Substitutions in an antibody Fv modelled against a DUF4189 domain-containing protein

The target, a DUF4189 domain-containing protein from Microcoleaceae, had this sequence: MKTISFFSLVIGTSTTVFLATPAFADWAAIAYSRTSGRHGAVAERSTSQEAAKSAINTCGKADCEVIAIDNTACIAVAADRNGTVGAASHPKWASDAAKMAVSNCNRTAKGYCQVISSICSNGGSSR

The starting Fv was: VH: DVQLQESGPGLVKPSQSLSLTCTVTGYSIEGNNYLNWIRQFPGNELEWMGYIDYDGSAYYNPSLKSRISITRDTSKNQFFLQLNPVTTEDTATYYCARAGSLPGNFDYWGQGTLVTVSA VL: DIKMTQSPSLMSASPGEKVTMTCSASSSVDLIYWYQQKPRSSPKPWIYLAAILQSGVPARFSGSGSGTSYSLTISSMEAEDAATYYCQQANKRSATFGAGTKLEIK

Modelled complex:
């Protein structure tokens, strides 16, 4: 939906070349390894696949798995030391996403979940 | 080891109610997940029916909204499908499935149960 | 309402052939998943987020695409790859499946 358009005009021809390059670098993702506790968090990616692959690469373990991904909100992941995870999003605030992720994780853990990472997409979500 | 298993009657008469149970083992249904019902028609088309999330809120495919209810019993670690009323066009294999923290990523499926709707 | 169209509905391949099947959406979609289903079995998760292989999926599989056009590729067909493959889009509140591509071994 957000579009940046370039117009290039080649002088001396009747052909007008438009280079319309929509730049949607809104995707954020968080990956986590349940066995090692490593994570990867990225933002400002143009596609969900790019965000996911970058997060997994940053996470750096064979069992890294994307736990949260979004292009319009802040996201967060929480975990305990036993491999319980929780995730959440919030349209505006990373801190609220983090609180919600801890709450979600603690539903099935013994209340020892801590924030692993939180990060915001810059997708222009309005309130 | 996460397992989901469907149970319920295999034969239902038209105009009656279809009720199915999904029993979940190896994972708490109050965990960070989305618990879904998905059906597969004769001819193999798959249809997502709806889910119940970890806080008990249910969301339905609009095509089924007036006929579907998804509920859960956290003490038994089970969730349920009710479809009422049914017609012969509801004959399908019914799956329960989990989506983890990514909605729509169905990472665990039950074995499926065939429900035939016949007069 | 997003419609997912898979093409072809049926295809055959000999061992060692490269296989590509497509999944098209009626409007731009964000999250795409692929499932493999063999007869008398439930669908198995195969590729998530368009391009990431599920654990245990052979490396000869890959997924790609964006916007309205996605594909699943097998770099070198093996007999065990004969199955029906479904694509599926998700948004925050719903999911829609394609009709499937049945892949047979020659």
């Amino acid at each position: 939906m957000k579009t940046i358009s370039f117009f290039s005009l080649v002088i001396g021809t009747s052909t007008t070349v438009f280079l319309a390059t929509p730049a949607f670098a809104d995707w954020a993702a968080i990956a986590y390894s349940r066995t090692s506790g490593r994570h990867g968090a990225v933002a400002e990616r143009s596609t969900s696949q790019e965000a996911a692959k970058s997060a997994i690469n940053t996470c750096g373990k064979a069992d890294c798995e994307v736990i949260a991904i979004d292009n319009t909100a802040c996201i967060a992941v929480a975990a305990d030391r036993n491999g319980t995870v929780g995730a959440a999003s919030h349209p505006k605030w990373a801190s609220d996403a983090a609180k919600m992720a801890v709450s979600n994780c603690n539903r099935t853990a013994k209340g020892y979940c801590q924030v692993i990472s939180s990060i915001c997409s810059n997708g222009g979500s309005s309130r | 080891d996460v397992q989901l298993q469907e149970s319920g009657p295999g034969l239902v008469k038209p105009s009656q109610s279809l009720s199915l149970t999904c029993t979940v083992t190896g994972y708490s249904i109050e965990g960070n997940n989305y618990l879904n019902w998905i059906r597969q028609f004769p001819g193999n088309e798959l249809e997502w029916m709806g889910y119940i999330d970890y806080d008990g809120s249910a969301y339905y495919n609009p095509s089924l909204k007036s006929r579907i209810s998804i509920t859960r019993d956290t003490s038994k670690n089970q969730f349920f499908l009710q479809l009422n009323p049914v017609t012969t066009e509801d004959t399908a294999t019914y799956y329960c499935a989990r989506a983890g923290s990514l909605p729509g990523n169905f990472d665990y499926w039950g074995q499926g149960t065939l429900v035939t709707v016949s007069a | 309402d997003i419609k997912m169209t898979q093409s072809p509905s049926l295809m055959s391949a000999s061992p060692g052939e490269k296989v590509t099947m497509t999944c098209s959406a009626s409007s731009s979609v964000d999250l795409i998943y692929w499932y493999q289903q063999k007869p008398r079995s439930s669908p198995k998760p195969w590729i998530y987020l368009a391009a990431i292989l599920q654990s245990g999926v052979p490396a000869r599989f890959s997924g790609s695409g964006s916007g309205t056009s996605y594909s699943l590729t097998i770099s070198s067909m093996e007999a065990e790859d004969a199955a029906t493959y479904y694509c599926q889009q998700a948004n925050k509140r719903s999911a829609t499946f394609g009709a499937g591509t049945k892949l047979e071994i020659k």

The site comprised helical residues (S48, Q49, A52, K53, I56, N104, R107, T108), strand residues (E65 to I69, G86, A87) and the loop residues W27 and C64. Binder residues are prefixed H: (heavy chain) or L: (light chain), and target residues are unprefixed. Numbering is sequential along each chain and follows no antibody scheme. Nothing was assayed; all structures and binding effects are model predictions. Each variant was compared with the parent, the leading design at that point.

The first variant combined L:L31I in CDR-L1 with L:L49H in CDR-L2, replacing leucines that lay against W27 and against A52 and V66, respectively. Computed binding went down sharply, and no reliable bound structure emerged. A polar ring may suit the nonpolar A52/V66 patch poorly, but neither substitution was tested alone.

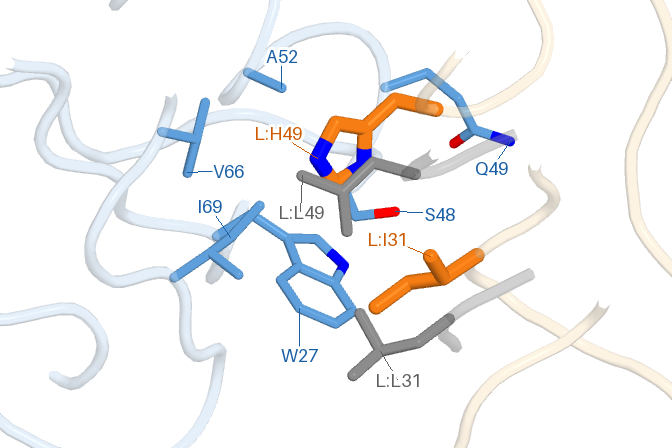
L:L49H and L:L31I near W27, A52 and V66, with old side chains gray, new ones orange and target residues blue. The close-ups each come from a single predicted structure, whose polar contacts are dashed; some don't hold up in repeat predictions, and the text doesn't count them.

The next variant carried H:E30P, H:L102Y, L:L31F and L:Y48R. H:E30 had grazed R107 and T108, H:L102 in CDR-H3 had covered V66, A68 and I69, and L:L31 had met W27. The framework residue L:Y48 had rested on V66 and hydrogen-bonded to its backbone. The combination was predicted to weaken binding greatly. With no dependable model of the complex, the loss could not be traced to one substitution.

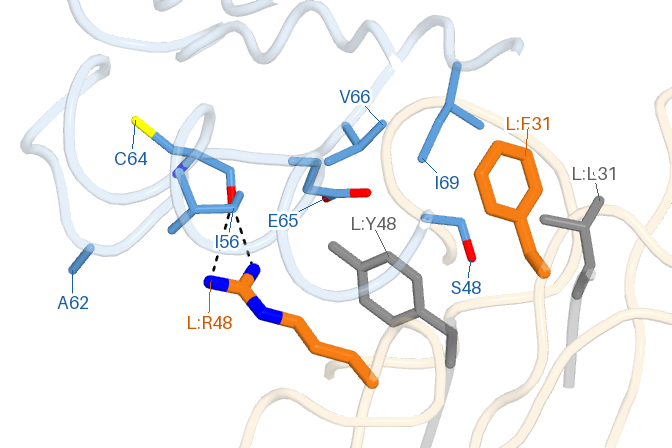
L:Y48R and L:L31F with S48, E65, V66 and I69.

H:G31A and L:I52M altered a glycine at the edge of T108 and an isoleucine touching A52 and I56. Computed binding was essentially unchanged, so the parent was kept. The methionine retained A52 but lost I56, and the alanine brushed N104 and R107. The Fv also shifted, with gains and losses elsewhere that may have cancelled.

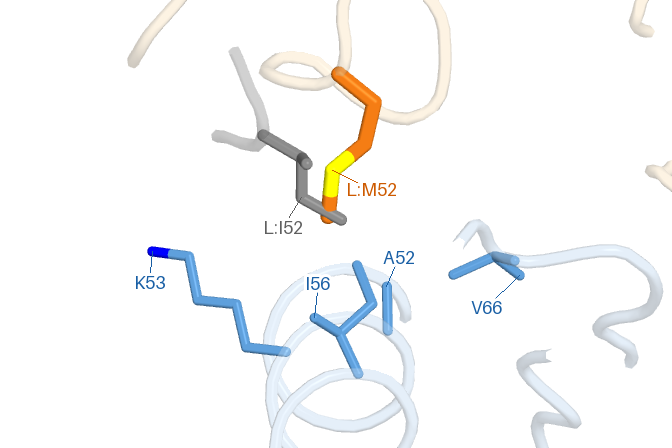
L:I52M beside A52, K53, I56 and V66.

H:Y54R and L:L49R replaced a CDR-H2 tyrosine lying on N104 and R107 and the leucine on A52 and V66. The pair was expected to reduce affinity severely, and the Fv could not be placed with confidence. Charge repulsion near R107 and burial of a charge against V66 were both plausible causes.

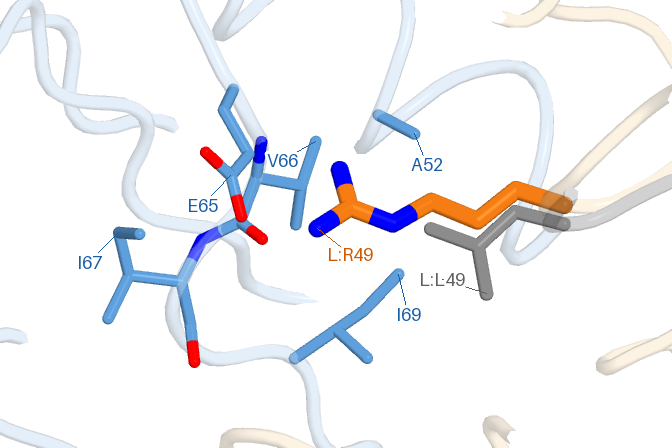
L:L49R, overlaid on the parent's pose, near A52, V66 and I69.

L:I52Y alone exchanged the isoleucine on A52 and I56 for an aromatic residue. It was predicted to strengthen binding, and this variant became the parent. The tyrosine kept both contacts. Elsewhere, H:N32 left G86, reached A88 and M100, and gained a backbone hydrogen bond with N104, while H:Y54 lost R107. The benefit may therefore have come partly from adjustments across the interface.

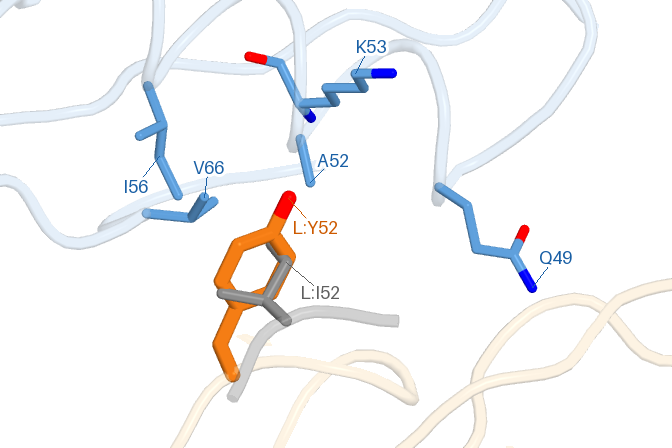
L:I52Y with Q49, A52, K53 and I56.

H:G31Y, H:Y54F, L:Y48P and L:L49F were then introduced together. In the new parent, H:G31 skirted N104 and R107, H:Y54 touched M100, L:Y48 bonded to the V66 backbone, and L:L49 contacted V66 and I69. Computed binding fell steeply, leaving no trustworthy bound arrangement. Proline cannot supply the tyrosine's hydrogen bond, and the added rings may have crowded the interface.

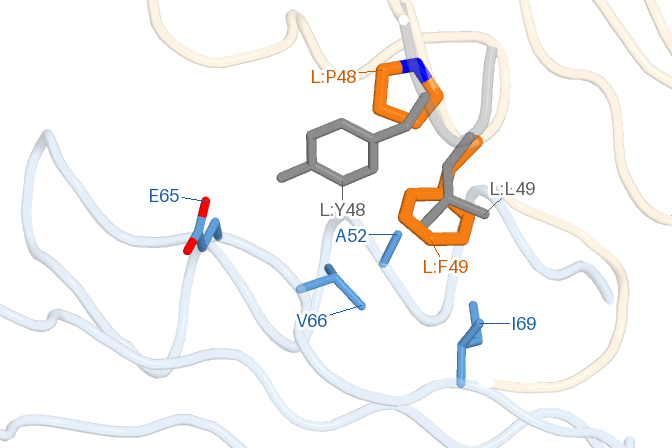
L:L49F and L:Y48P near A52, E65, V66 and I69.

H:N32L and L:D30L replaced two polar residues. H:N32 had touched A88 and M100 and made backbone-mediated hydrogen bonds with S89 and N104; L:D30 had met W27 and bonded through its own backbone to S48. A large drop in affinity was predicted. L:L30 preserved both interactions, but H:L32 touched only V85, and the Fv moved, losing contacts with M100, A68 and V66. This suggested, without isolating it, a preference for a polar side chain at H:32.

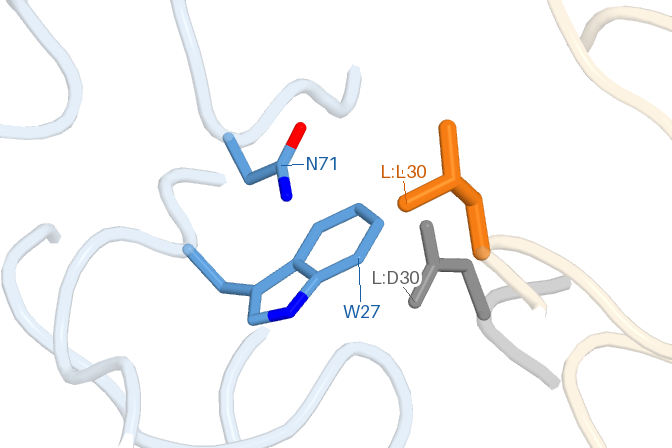
L:D30L beside W27 and N71.

H:L102H and L:Y48I changed the leucine on A68 and I69 and the tyrosine bonded to the V66 backbone. They were predicted to weaken binding markedly. No credible complex was obtained, possibly because isoleucine lacks a hydroxyl and histidine is more polar than leucine.

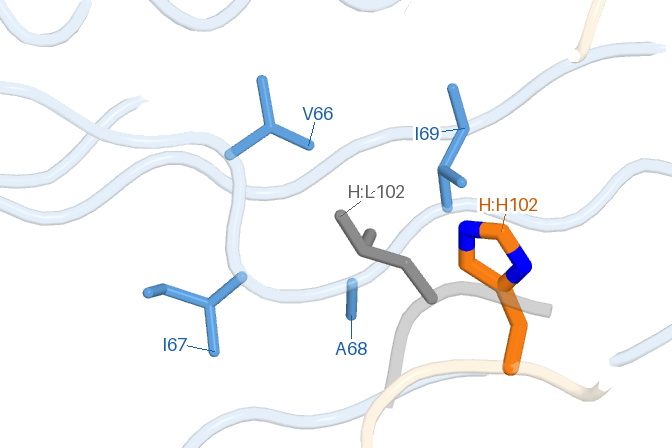
H:L102H, overlaid on the parent's pose, along V66, I67, A68 and I69.

Another variant combined H:Y54F, H:L102A, L:Y48L and L:A50V, at positions that had contacted M100, A68 and I69, the V66 backbone, and Q49, respectively. Computed binding again went far down, and the Fv's placement was uncertain. All substitutions of H:L102 and L:Y48 had now accompanied large losses, but the two positions had usually changed together, so their roles remained entangled.

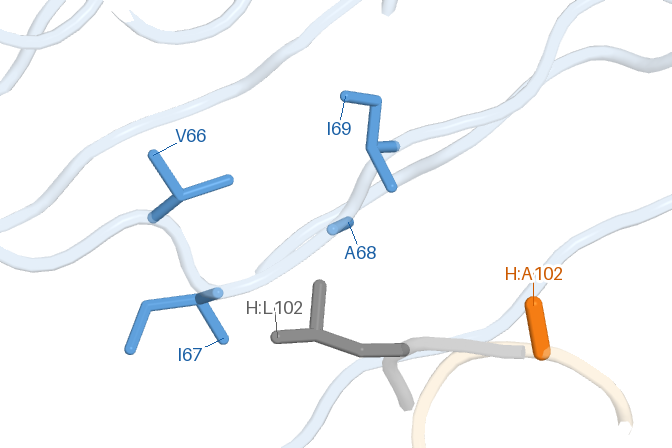
H:L102A, overlaid on the parent's pose, with V66, I67, A68 and I69.

H:N32Q lengthened the asparagine that engaged A88, S89, M100 and N104, and L:R93N replaced a CDR-L3 arginine with no persistent target contact. The pair was expected to enhance affinity and was carried forward. The glutamine only brushed N104, and L:N93 made no lasting contact, so the contacts did not explain the gain.

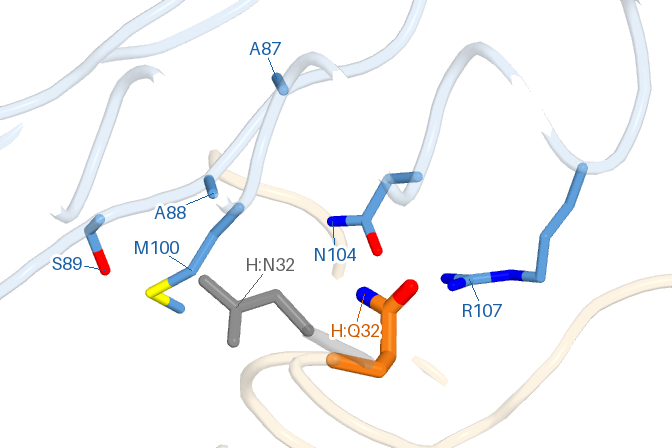
H:N32Q among A87, A88, S89, M100 and N104.

L:L31F enlarged the leucine on W27, while L:Y52I restored isoleucine in place of a tyrosine that by then touched only I56. Computed binding went up, giving a new parent. The phenylalanine spanned W27, S48 and I69, and the isoleucine met A52, K53 and I56. As the Fv shifted, H:Q32 settled against A87 and N104 and bonded to the A87 backbone, whereas H:Y54 lost M100 and H:L102 lost I69. Broader nonpolar contact probably helped, although credit could not be divided. L:L31F had also appeared in the second variant, so that loss likely reflected the substitutions accompanying it.

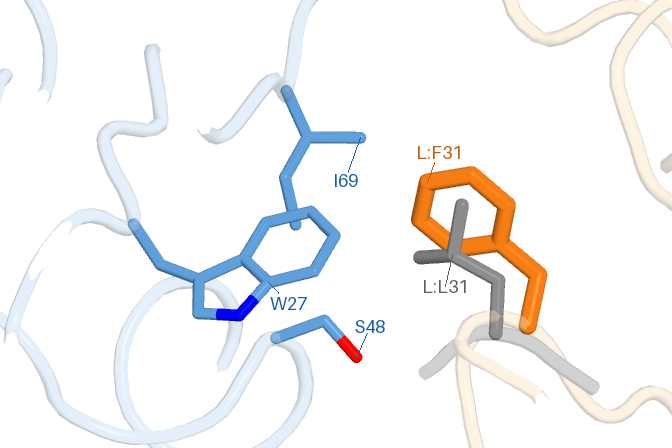
L:L31F with W27, S48 and I69.

H:E30T, H:Y59H, H:D107K and L:A90G followed. Of the original residues, only H:E30 had regularly approached the target, lightly touching R107 and T108. This set was predicted to strengthen binding and was adopted. H:T30 formed a backbone hydrogen bond with R107, and H:K107 formed a salt bridge with E65; the other two made no stable contact. Reversing a negative charge near E65 offered a plausible, though not isolated, explanation.

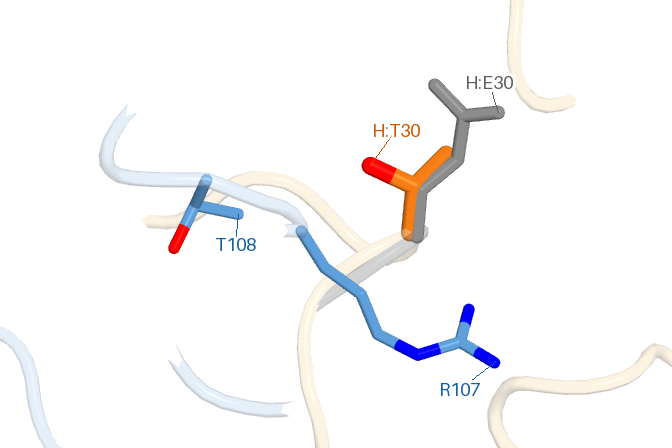
H:E30T beside R107 and T108.

H:T30L and H:S57D replaced the threonine bonded to R107 and a serine without regular target contact. Expected affinity stayed about level, and the parent was retained. The leucine kept the hydrogen bond, presumably because it arose from the main chain, and the aspartate did not engage the target.

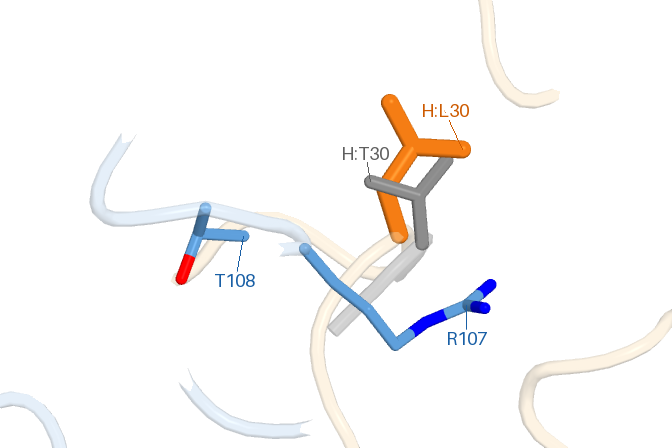
H:T30L next to R107 and T108.

L:D30Y and L:I52E changed the aspartate at W27 and S48 and the isoleucine on A52, K53 and I56. Computed binding dropped heavily, with no well-defined complex, and both were discarded. Despite the nearby K53, glutamate may have been ill suited to A52 and I56, or the tyrosine may have crowded W27.

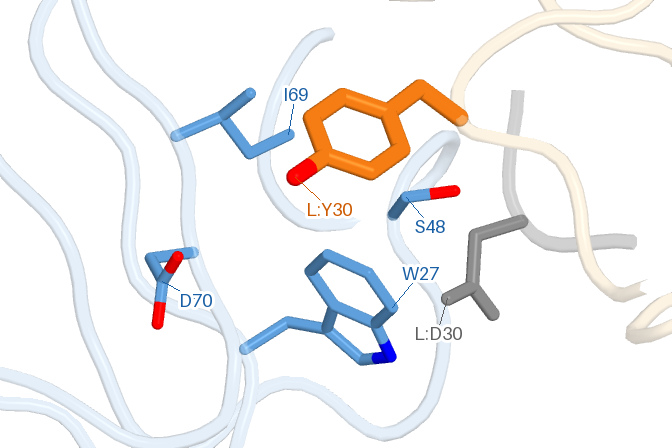
L:D30Y near W27, S48, I69 and D70.

The best design carried H:E30T, H:N32Q, H:Y59H, H:D107K, L:L31F, L:A90G and L:R93N. Its interface was modelled with confidence, and it was predicted to bind far more strongly than the starting Fv: VH: DVQLQESGPGLVKPSQSLSLTCTVTGYSITGQNYLNWIRQFPGNELEWMGYIDYDGSAHYNPSLKSRISITRDTSKNQFFLQLNPVTTEDTATYYCARAGSLPGNFKYWGQGTLVTVSA VL: DIKMTQSPSLMSASPGEKVTMTCSASSSVDFIYWYQQKPRSSPKPWIYLAAILQSGVPARFSGSGSGTSYSLTISSMEAEDAATYYCQQGNKNSATFGAGTKLEIK

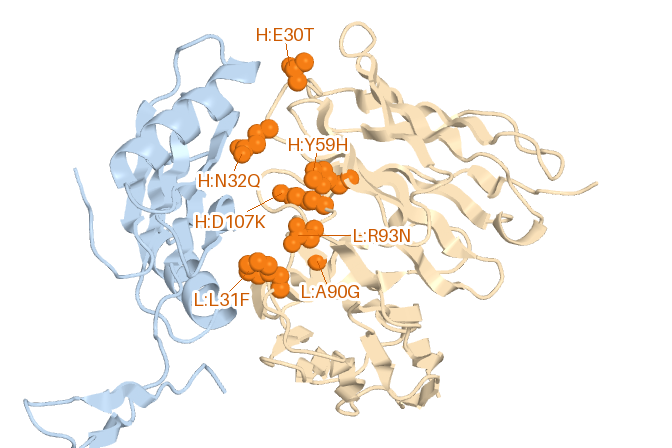
The final complex, with the target pale blue, the binder pale orange and side chains differing from the start as orange spheres.

Overall, the predictions favored nonpolar coverage of the target's hydrophobic surface: phenylalanine at L:31 against W27 and I69, leucine at L:49 on A52, V66 and I69, and isoleucine or, depending on context, tyrosine at L:52 against I56. Hydrogen bonds to the target backbone came from L:Y48 (V66), H:S101 (I67) and the amide-bearing H:Q32 (A87). Complementary charges paired H:K107 with E65 and H:D55 with R107, which H:Y54 also contacted. Main-chain bonds linked L:D30 to S48, L:G65 to Q49 and H:30 to R107, where threonine and leucine served about equally.

The predictions disfavored variants that replaced L:Y48, L:L49, L:D30, H:Y54 or H:L102, or that put leucine at H:32 or glutamate at L:52. Each of those substitutions was made alongside others, so these cautions apply most firmly to the combinations tested.